A helical leucine lies at the centre of this site on the target, a tetratricopeptide repeat protein, where it meets side chains from the framework, CDR2 and CDR3 of a 120-residue nanobody. All structures and binding outcomes described here are computed predictions, and none comes from an assay.

Target sequence: MRPAFLTAARLLQRGRESAIEGNDQEAVREYNQALQLLRSLPPERTRDVLLAHTHLAYYQTLALDNRGVAQEHLHLGISYARSTRDPLARAIAEECLSGLDIAL

Starting nanobody: QVQLVESGGGVVQPGRSLRLSCAASGFTGTIIGEGWYRQAPGKQRELVASIKGSGGTINYADSVKGRFTISRDNSKNTMYLQMNSLKPEDTAVYYCAKQPGGGPLSRFYWGQGTQVTVSS

Predicted starting complex, target first:
């Protein structure tokens, strides 16, 4: 595994931990750092799997408080989850989509 | 079987108060986000107030800040919205929402909504 992928995965994990603490600004900062790193790399499946997970986490963190920004990340997360066929990313995307439909 | 049930809506005069309740059942583990949204006729659904994270970080929409108070009673698994100094522009269907767990498979759940009408 490239060191860059390990770094991005750690940033994603830290962002999820920050979100659990309710620190959305720190979580978003960490997701943005992960996305910036991943987008600087050539396209390949592992990179795109991490993009899917990072965008989906970004959505999950902001969906309650900033739905417009969150929805942009949901679309990107779904796109990468589908194109990579990653089972976990697809499961997360399906859960996010199910949450959109239940109240309306 | 996850359920969210809103109550406390009604018709009131401007300047009066209402308290909304959102009783939750069927959730396991921690709640990482919960809050109230509203949707007025012809408008998009907007955030009113939220409580997020283990630290209970609270956020309000600018239009309700100082008038509305979100709270929760974990012993009753119930979230509240105290709405003071109500204005006609607060007229909307109010929805509660909750996001359980802290893992990547967490999702939002929504209530059916309760109508609040503020008219003279």
């Amino acid at each position: 595994m490239r060191p860059a992928f390990l770094t991005a995965a750690r940033l994603l994990q830290r962002g999820r931990e920050s979100a659990i603490e309710g620190n959305d600004q720190e979580a978003v900062r960490e997701y943005n750092q992960a996305l910036q790193l991943l987008r600087s790399l050539p396209p390949e499946r592992t990179r795109d799997v991490l993009l899917a997970h990072t965008h989906l986490a970004y959505y999950q963190t902001l969906a309650l408080d900033n739905r417009g920004v969150a929805q942009e990340h949901l679309h990107l997360g779904i796109s990468y989850a589908r194109s990579t066929r990653d089972p976990l990313a697809r499961a997360i995307a399906e859960e996010c989509l199910s949450g959109l439909d239940i109240a309306l | 079987q996850v359920q969210l049930v809103e109550s406390g809506g009604g018709v009131v005069q401007p300047g009066r108060s209402l308290r909304l309740s959102c009783a939750a059942s069927g959730f396991t583990g921690t709640i990482i986000g919960e809050g109230w949204y509203r949707q007025a006729p012809g408008k998009q659904r907007e955030l009113v107030a939220s409580i997020k994270g283990s630290g209970g970080t609270i956020n309000y929409a600018d239009s309700v800040k100082g008038r509305f108070t979100i709270s929760r009673d974990n012993s009753k698994n119930t979230m509240y919205l105290q709405m003071n100094s109500l204005k006609p522009e607060d007229t909307a269907v109010y929805y509660c929402a909750k996001q359980p767990g802290g893992g990547p498979l967490s999702r939002f759940y929504w209530g059916q909504g309760t109508q609040v009408t503020v008219s003279s």

Residues are numbered sequentially along each chain, not by an antibody scheme. The leucine, target Leu64, is flanked by binder Tyr37, Lys52 and Phe108. Lys52 also forms salt bridges with target Asp24 and Asp65, while CDR3 reaches target Gln60 and the helix bearing Ile92 and Glu95. Each mutant is made from, and compared with, the incumbent, meaning the best design so far.

The predicted grip of the R107Y mutant on the target loosens. In CDR3, Arg107 lies against target Glu95 and Ser98 and hydrogen-bonds to the Ser98 backbone. The tyrosine mutant cannot be placed reliably, so it is only an inference that a flexible cation suits this acidic spot better than a ring.

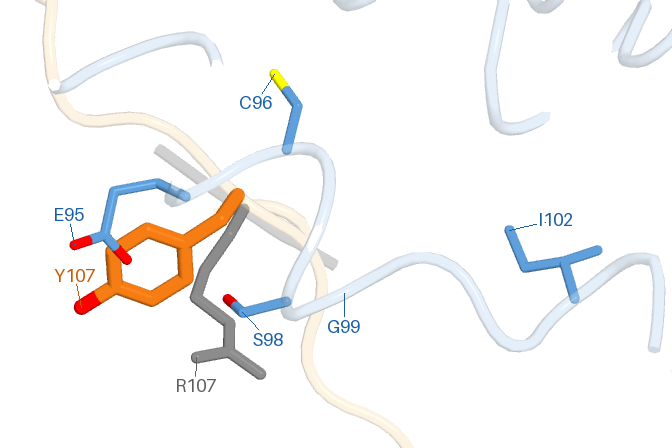
R107Y is shown near target Glu95, Ser98 and Gly99, with the old side chain gray, the new one orange and target residues blue. In every panel, a dashed line is a polar contact in that particular model; the discussion ignores those that don't recur across predictions.

The computed effect of L105F on binding is positive. Leu105 in CDR3 rests on target Ala91, Ile92 and Glu95. Phenylalanine keeps these contacts and extends to Leu88, probably covering more of the helix's nonpolar face. Binder Ser50 also gains contact with target Leu64, and this mutant becomes the incumbent.

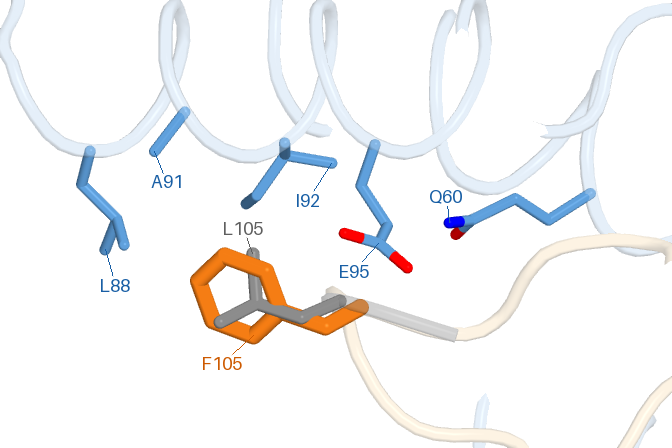
L105F is shown with target Leu88, Ala91, Ile92 and Glu95.

With P104S and S106G together, predicted binding goes down. Both original CDR3 residues hydrogen-bond through their backbones to target Gln60, and Pro104 also leans on target Ile92. Neither replacement holds a lasting contact. Removing a proline while adding a glycine may make the loop too flexible, though their shares cannot be separated.

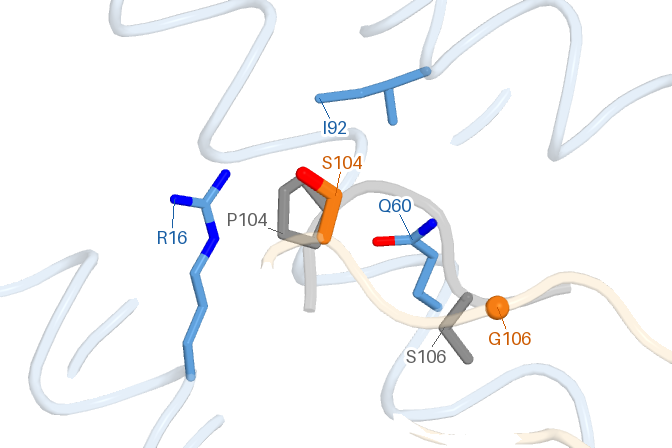
P104S and S106G are shown with target Arg16, Gln60 and Ile92.

Modelled affinity after T57V and P100A is improved. In CDR2, Thr57 only grazes target Gly22, whereas the similarly shaped but nonpolar valine settles against it. Position 100 in CDR3 has no persistent contact either way. Binder Gly55 gains a backbone hydrogen bond with target Glu21, although the bonds from binder Tyr37 to target Ala63 and from the Ser106 backbone to target Gln60 disappear. Neither mutation can be credited alone, and both enter the incumbent.

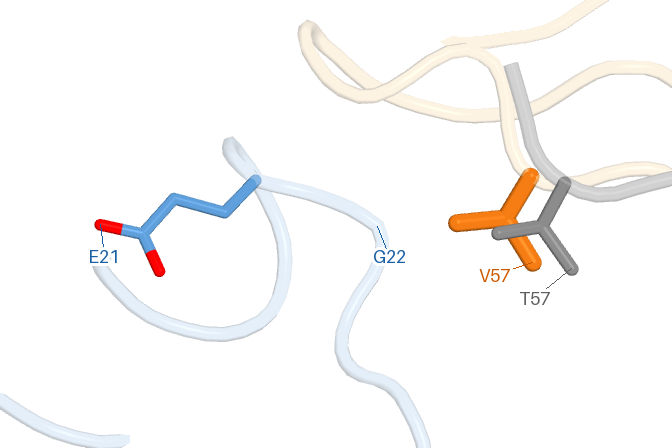
T57V is shown with target Glu21 and Gly22.

The grip of the G55R mutant is predicted neither to tighten nor to loosen. Arginine retains the backbone hydrogen bond to target Glu21 and adds packing against that residue, with no evident benefit. This CDR2 position appears to have room for a long side chain, but the incumbent keeps glycine.

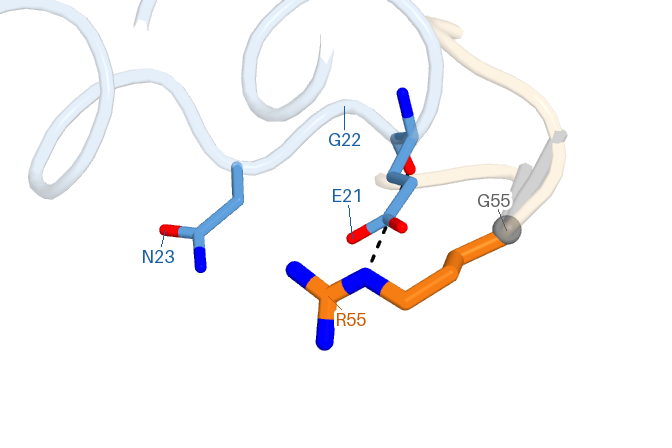
G55R is shown with target Glu21, Gly22 and Asn23.

The expected effect of E34I with N59H on binding is strongly negative. Before and after, position 34 in CDR1 merely brushes target Leu64, as position 59 in CDR2 does target Asp65. Elsewhere, binder Arg45 loses a salt bridge to target Asp101, and Gly55 loses its bond to target Glu21. Contacts at the mutated positions do not explain so large a drop.

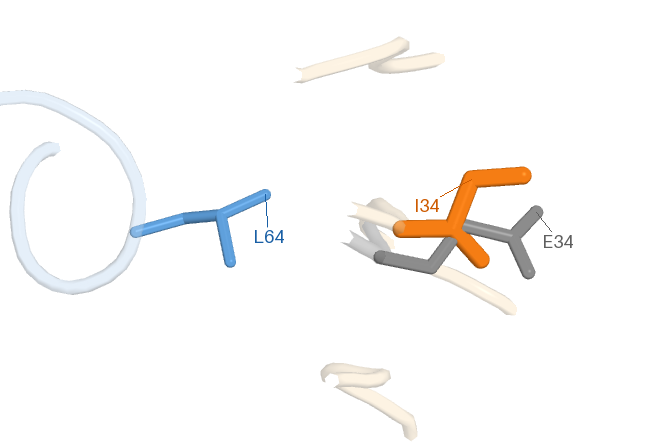
E34I is shown beside target Leu64.

With E34M and P104S, computed binding goes down sharply. Methionine, like glutamate, hardly reaches target Leu64. Ser104 here preserves the proline's contacts with target Gln60 and Ile92 and adds a hydrogen bond to Arg16, yet the binder's Arg45 salt bridge and Gly55 backbone bond are lost again. Glu34 may support the nanobody's own conformation, but neither mutation is isolated.

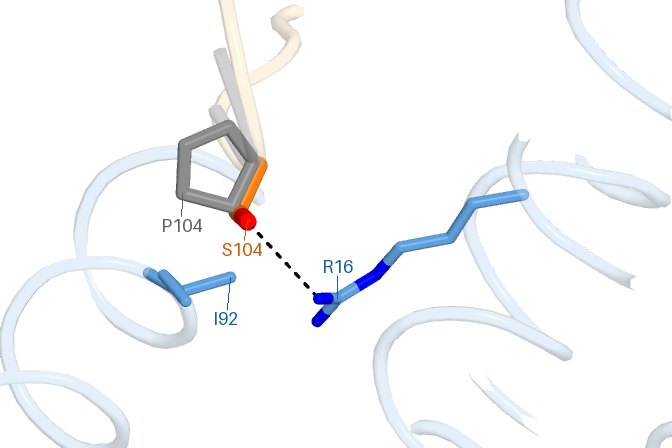
P104S is shown with target Arg16 and Ile92.

Predicted affinity after E34Y and V57Q is greatly reduced. Tyr34 stays at the margin of target Leu64, and Gln57 meets target Gly22 as valine does. Binder Arg107 gains a salt bridge with target Glu95 but releases Ser98. Replacement of Glu34 is common to this large loss and the previous two, which suggests an indirect role for it, although a second mutation is always present.

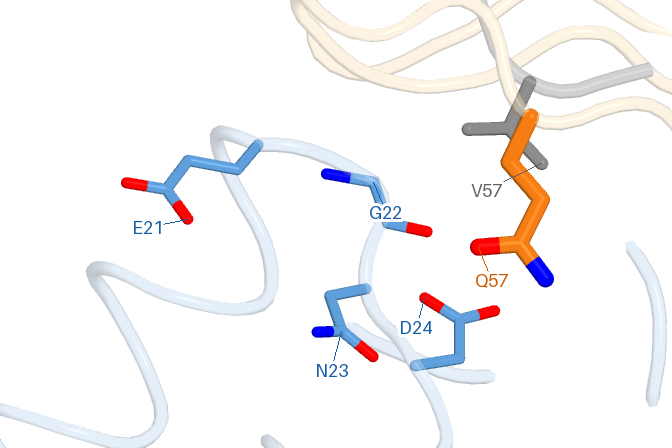
V57Q is shown with target Glu21, Gly22, Asn23 and Asp24.

The modelled grip of the mutant carrying G33E and G55Q loosens markedly. In the incumbent, Gly33 of CDR1 lies just within reach of target Leu64, and Gly55 bonds to target Glu21. The mutant has no trustworthy bound structure. Since position 55 accepts arginine, the likelier culprit is glutamate at 33, which may bring bulk and charge too close to the leucine.

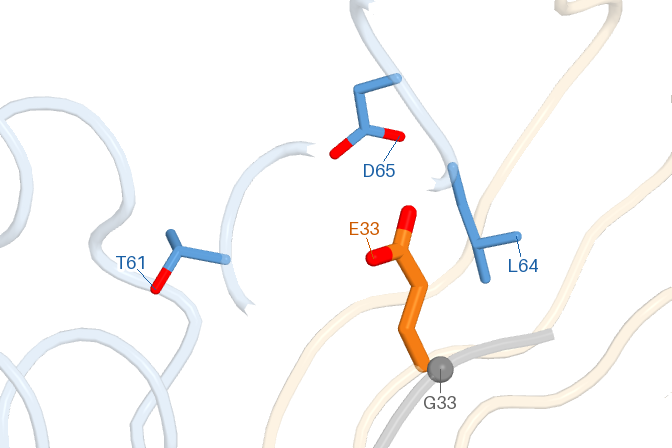
G33E is shown with target Thr61, Leu64 and Asp65.

The predicted effect of G55E with F105L on binding is heavily negative. Glu55 keeps the backbone bond but places an acid beside target Glu21, where repulsion is plausible. Returning to leucine at 105 gives up target Leu88, and binder Arg107 lets go of target Ser98. Both mutations may contribute.

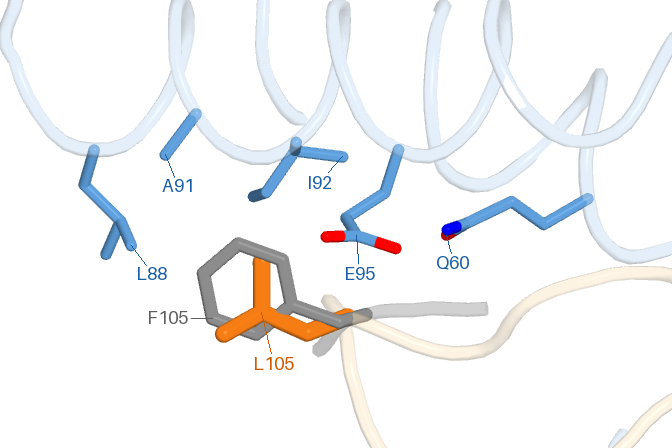
F105L is shown with target Leu88, Ala91, Ile92 and Glu95.

With S54V, binding is expected to go down. Valine preserves the serine's backbone hydrogen bond with target Ile20, but neighbouring Gly55 loses its bond to target Glu21, and Lys52 loses its salt bridge to target Asp65. A side chain branched close to the backbone may distort this part of CDR2.

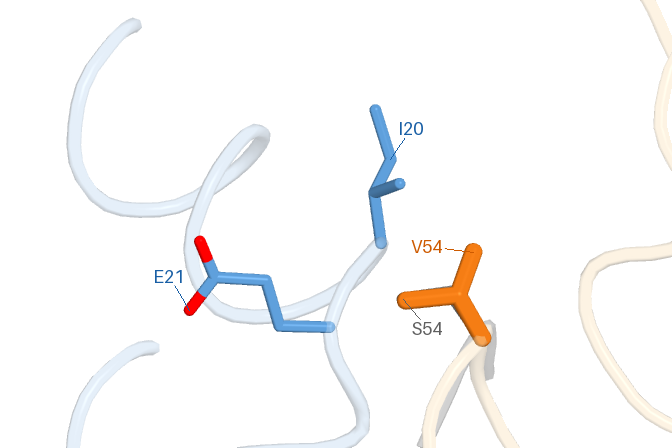
S54V is shown with target Ile20 and Glu21.

Computed affinity after G55N and F105L is reduced. Asn55 keeps the backbone bond to target Glu21 and adds packing and further hydrogen bonding there, while Leu105 lacks the phenylalanine's contacts with target Leu88 and Glu95. The salt bridges to target Asp65 and Asp101 also lapse. Loss of the ring probably matters, and the milder decline than with G55E and F105L fits an extra cost for an acid at 55.

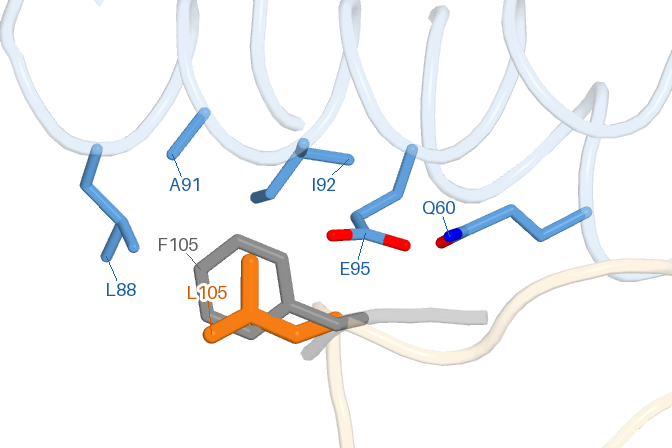
F105L is shown among target Gln60, Leu88, Ala91, Ile92 and Glu95.

The predicted grip of the mutant carrying G102R and S106Y tightens. Position 102 in CDR3 makes no stable contact as either residue. Ser106 hydrogen-bonds to target Gln60, whereas tyrosine lightly skims target Ile20, Gln60, Glu95 and Cys96. Binder Lys52 loses its salt bridge to target Asp65. These contacts do not readily explain the gain: the ring may fill loose space, or the added charge may complement an acidic site. Both mutations pass into the incumbent.

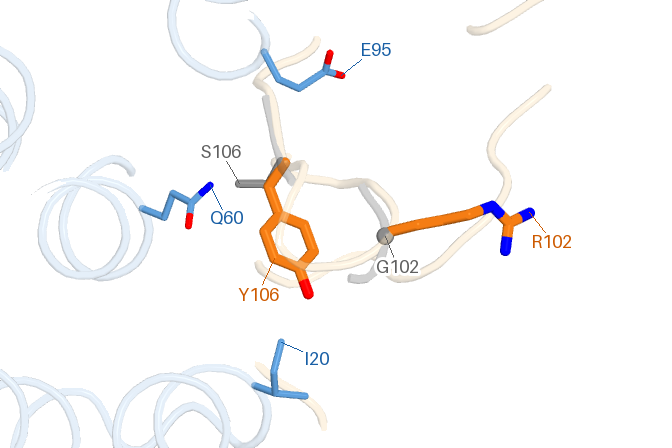
S106Y and G102R are shown with target Ile20, Gln60 and Glu95.

The modelled effect of S50F with G53I on binding is severely negative. In CDR2, Ser50 touches target Leu64 and hydrogen-bonds to Asp65, while Gly53 skirts target Ala19 through Gly22. No dependable binding geometry emerges for the mutant. Phenylalanine removes a hydroxyl, and both mutations add bulk near the target, so crowding at either position is a reasonable inference.

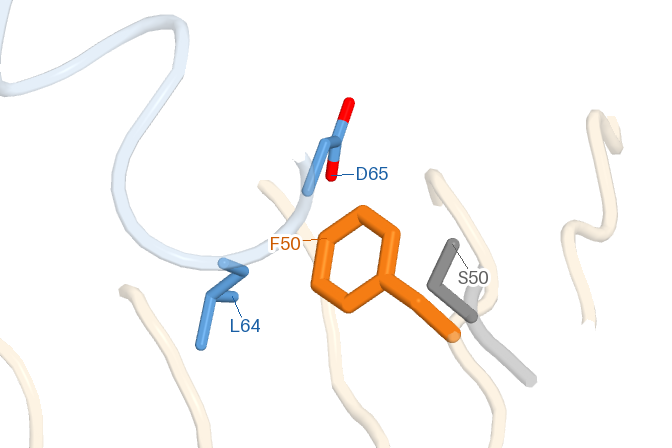
S50F is shown with target Leu64 and Asp65.

With Y106N, predicted binding goes down. Asparagine sits more squarely against target Gln60 but gives up the tyrosine's wider spread of light contacts, and binder Phe105 loses touch with target Glu95. This single mutation suggests that the large ring is useful, perhaps by filling space or steadying the loop.

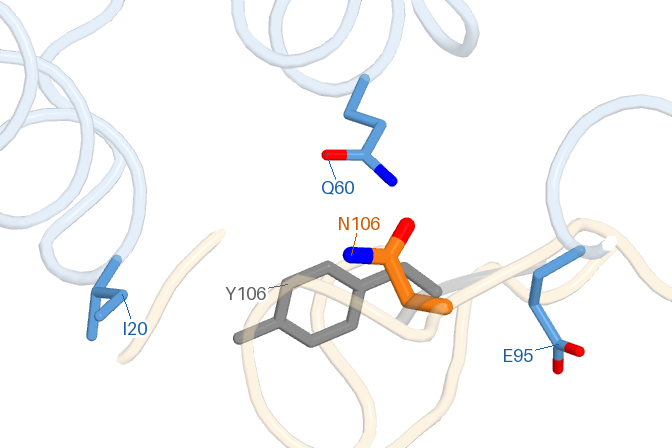
Y106N is shown with target Ile20, Gln60 and Glu95.

Expected affinity after F105N and F108D is much reduced. Asn105 loses target Leu88 and scarcely reaches the rest of the patch that phenylalanine covers. Phe108 lies against target Ala63 and Leu64, whereas aspartate retains only Leu64, from which binder Ser50 and Lys52 withdraw. Small polar groups probably cover these nonpolar surfaces poorly, though the loss cannot be divided between them.

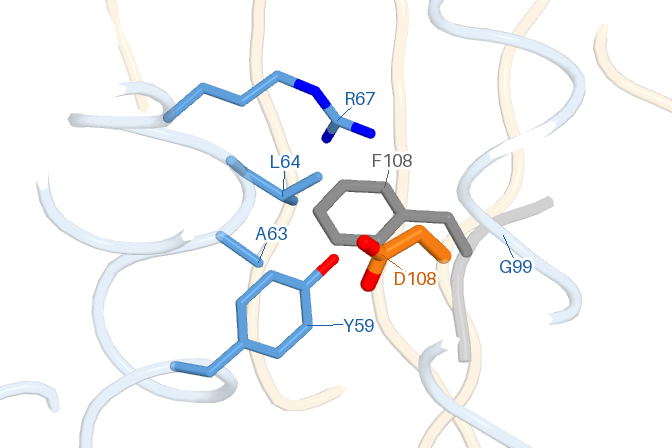
F108D is shown with target Ala63, Leu64 and Arg67.

The best design overall is the incumbent carrying T57V, P100A, G102R, L105F and S106Y. It is predicted to bind far better than the starting nanobody, and its interface is modelled with confidence.

Final nanobody: QVQLVESGGGVVQPGRSLRLSCAASGFTGTIIGEGWYRQAPGKQRELVASIKGSGGVINYADSVKGRFTISRDNSKNTMYLQMNSLKPEDTAVYYCAKQAGRGPFYRFYWGQGTQVTVSS

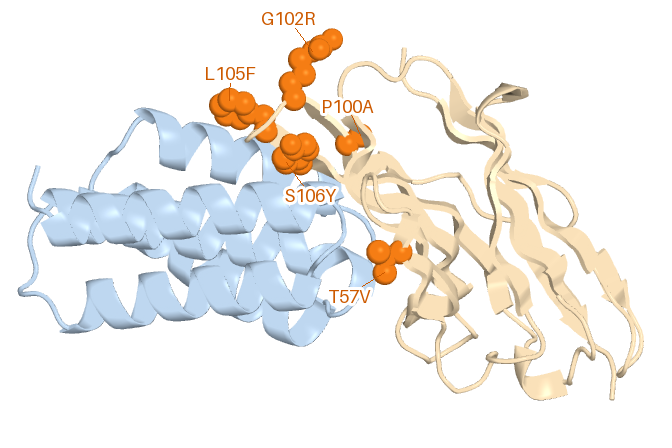
The whole final complex is shown with the target pale blue, the binder pale orange and the side chains that differ from the start as orange spheres.

The predictions favor a binder that surrounds target Leu64 with aromatic Tyr37 and Phe108, a small hydroxyl residue at 50 that bonds to target Asp65, and a lysine at 52 that pairs with target Asp24. In CDR3 they favor phenylalanine at 105 reaching target Leu88, tyrosine at 106 and arginine at 107 against target Glu95 and Ser98. Pro104 holds target Gln60 and Ile92, and framework Trp110 holds target Gly99 and Ile102. CDR2 engages target Ile20 and Glu21 through the backbone of positions 54 and 55, with serine preferred to valine at 54. Val57, Ala100 and Arg102 are supported only as members of pairs.

The predictions disfavor tyrosine at 107 and smaller replacements for the CDR3 rings. On the less certain evidence of paired mutations, they also argue against bulk at 33, 50 and 53, an acid at 55, added flexibility at 104 and 106, and replacing Glu34, despite its slight contact with the target.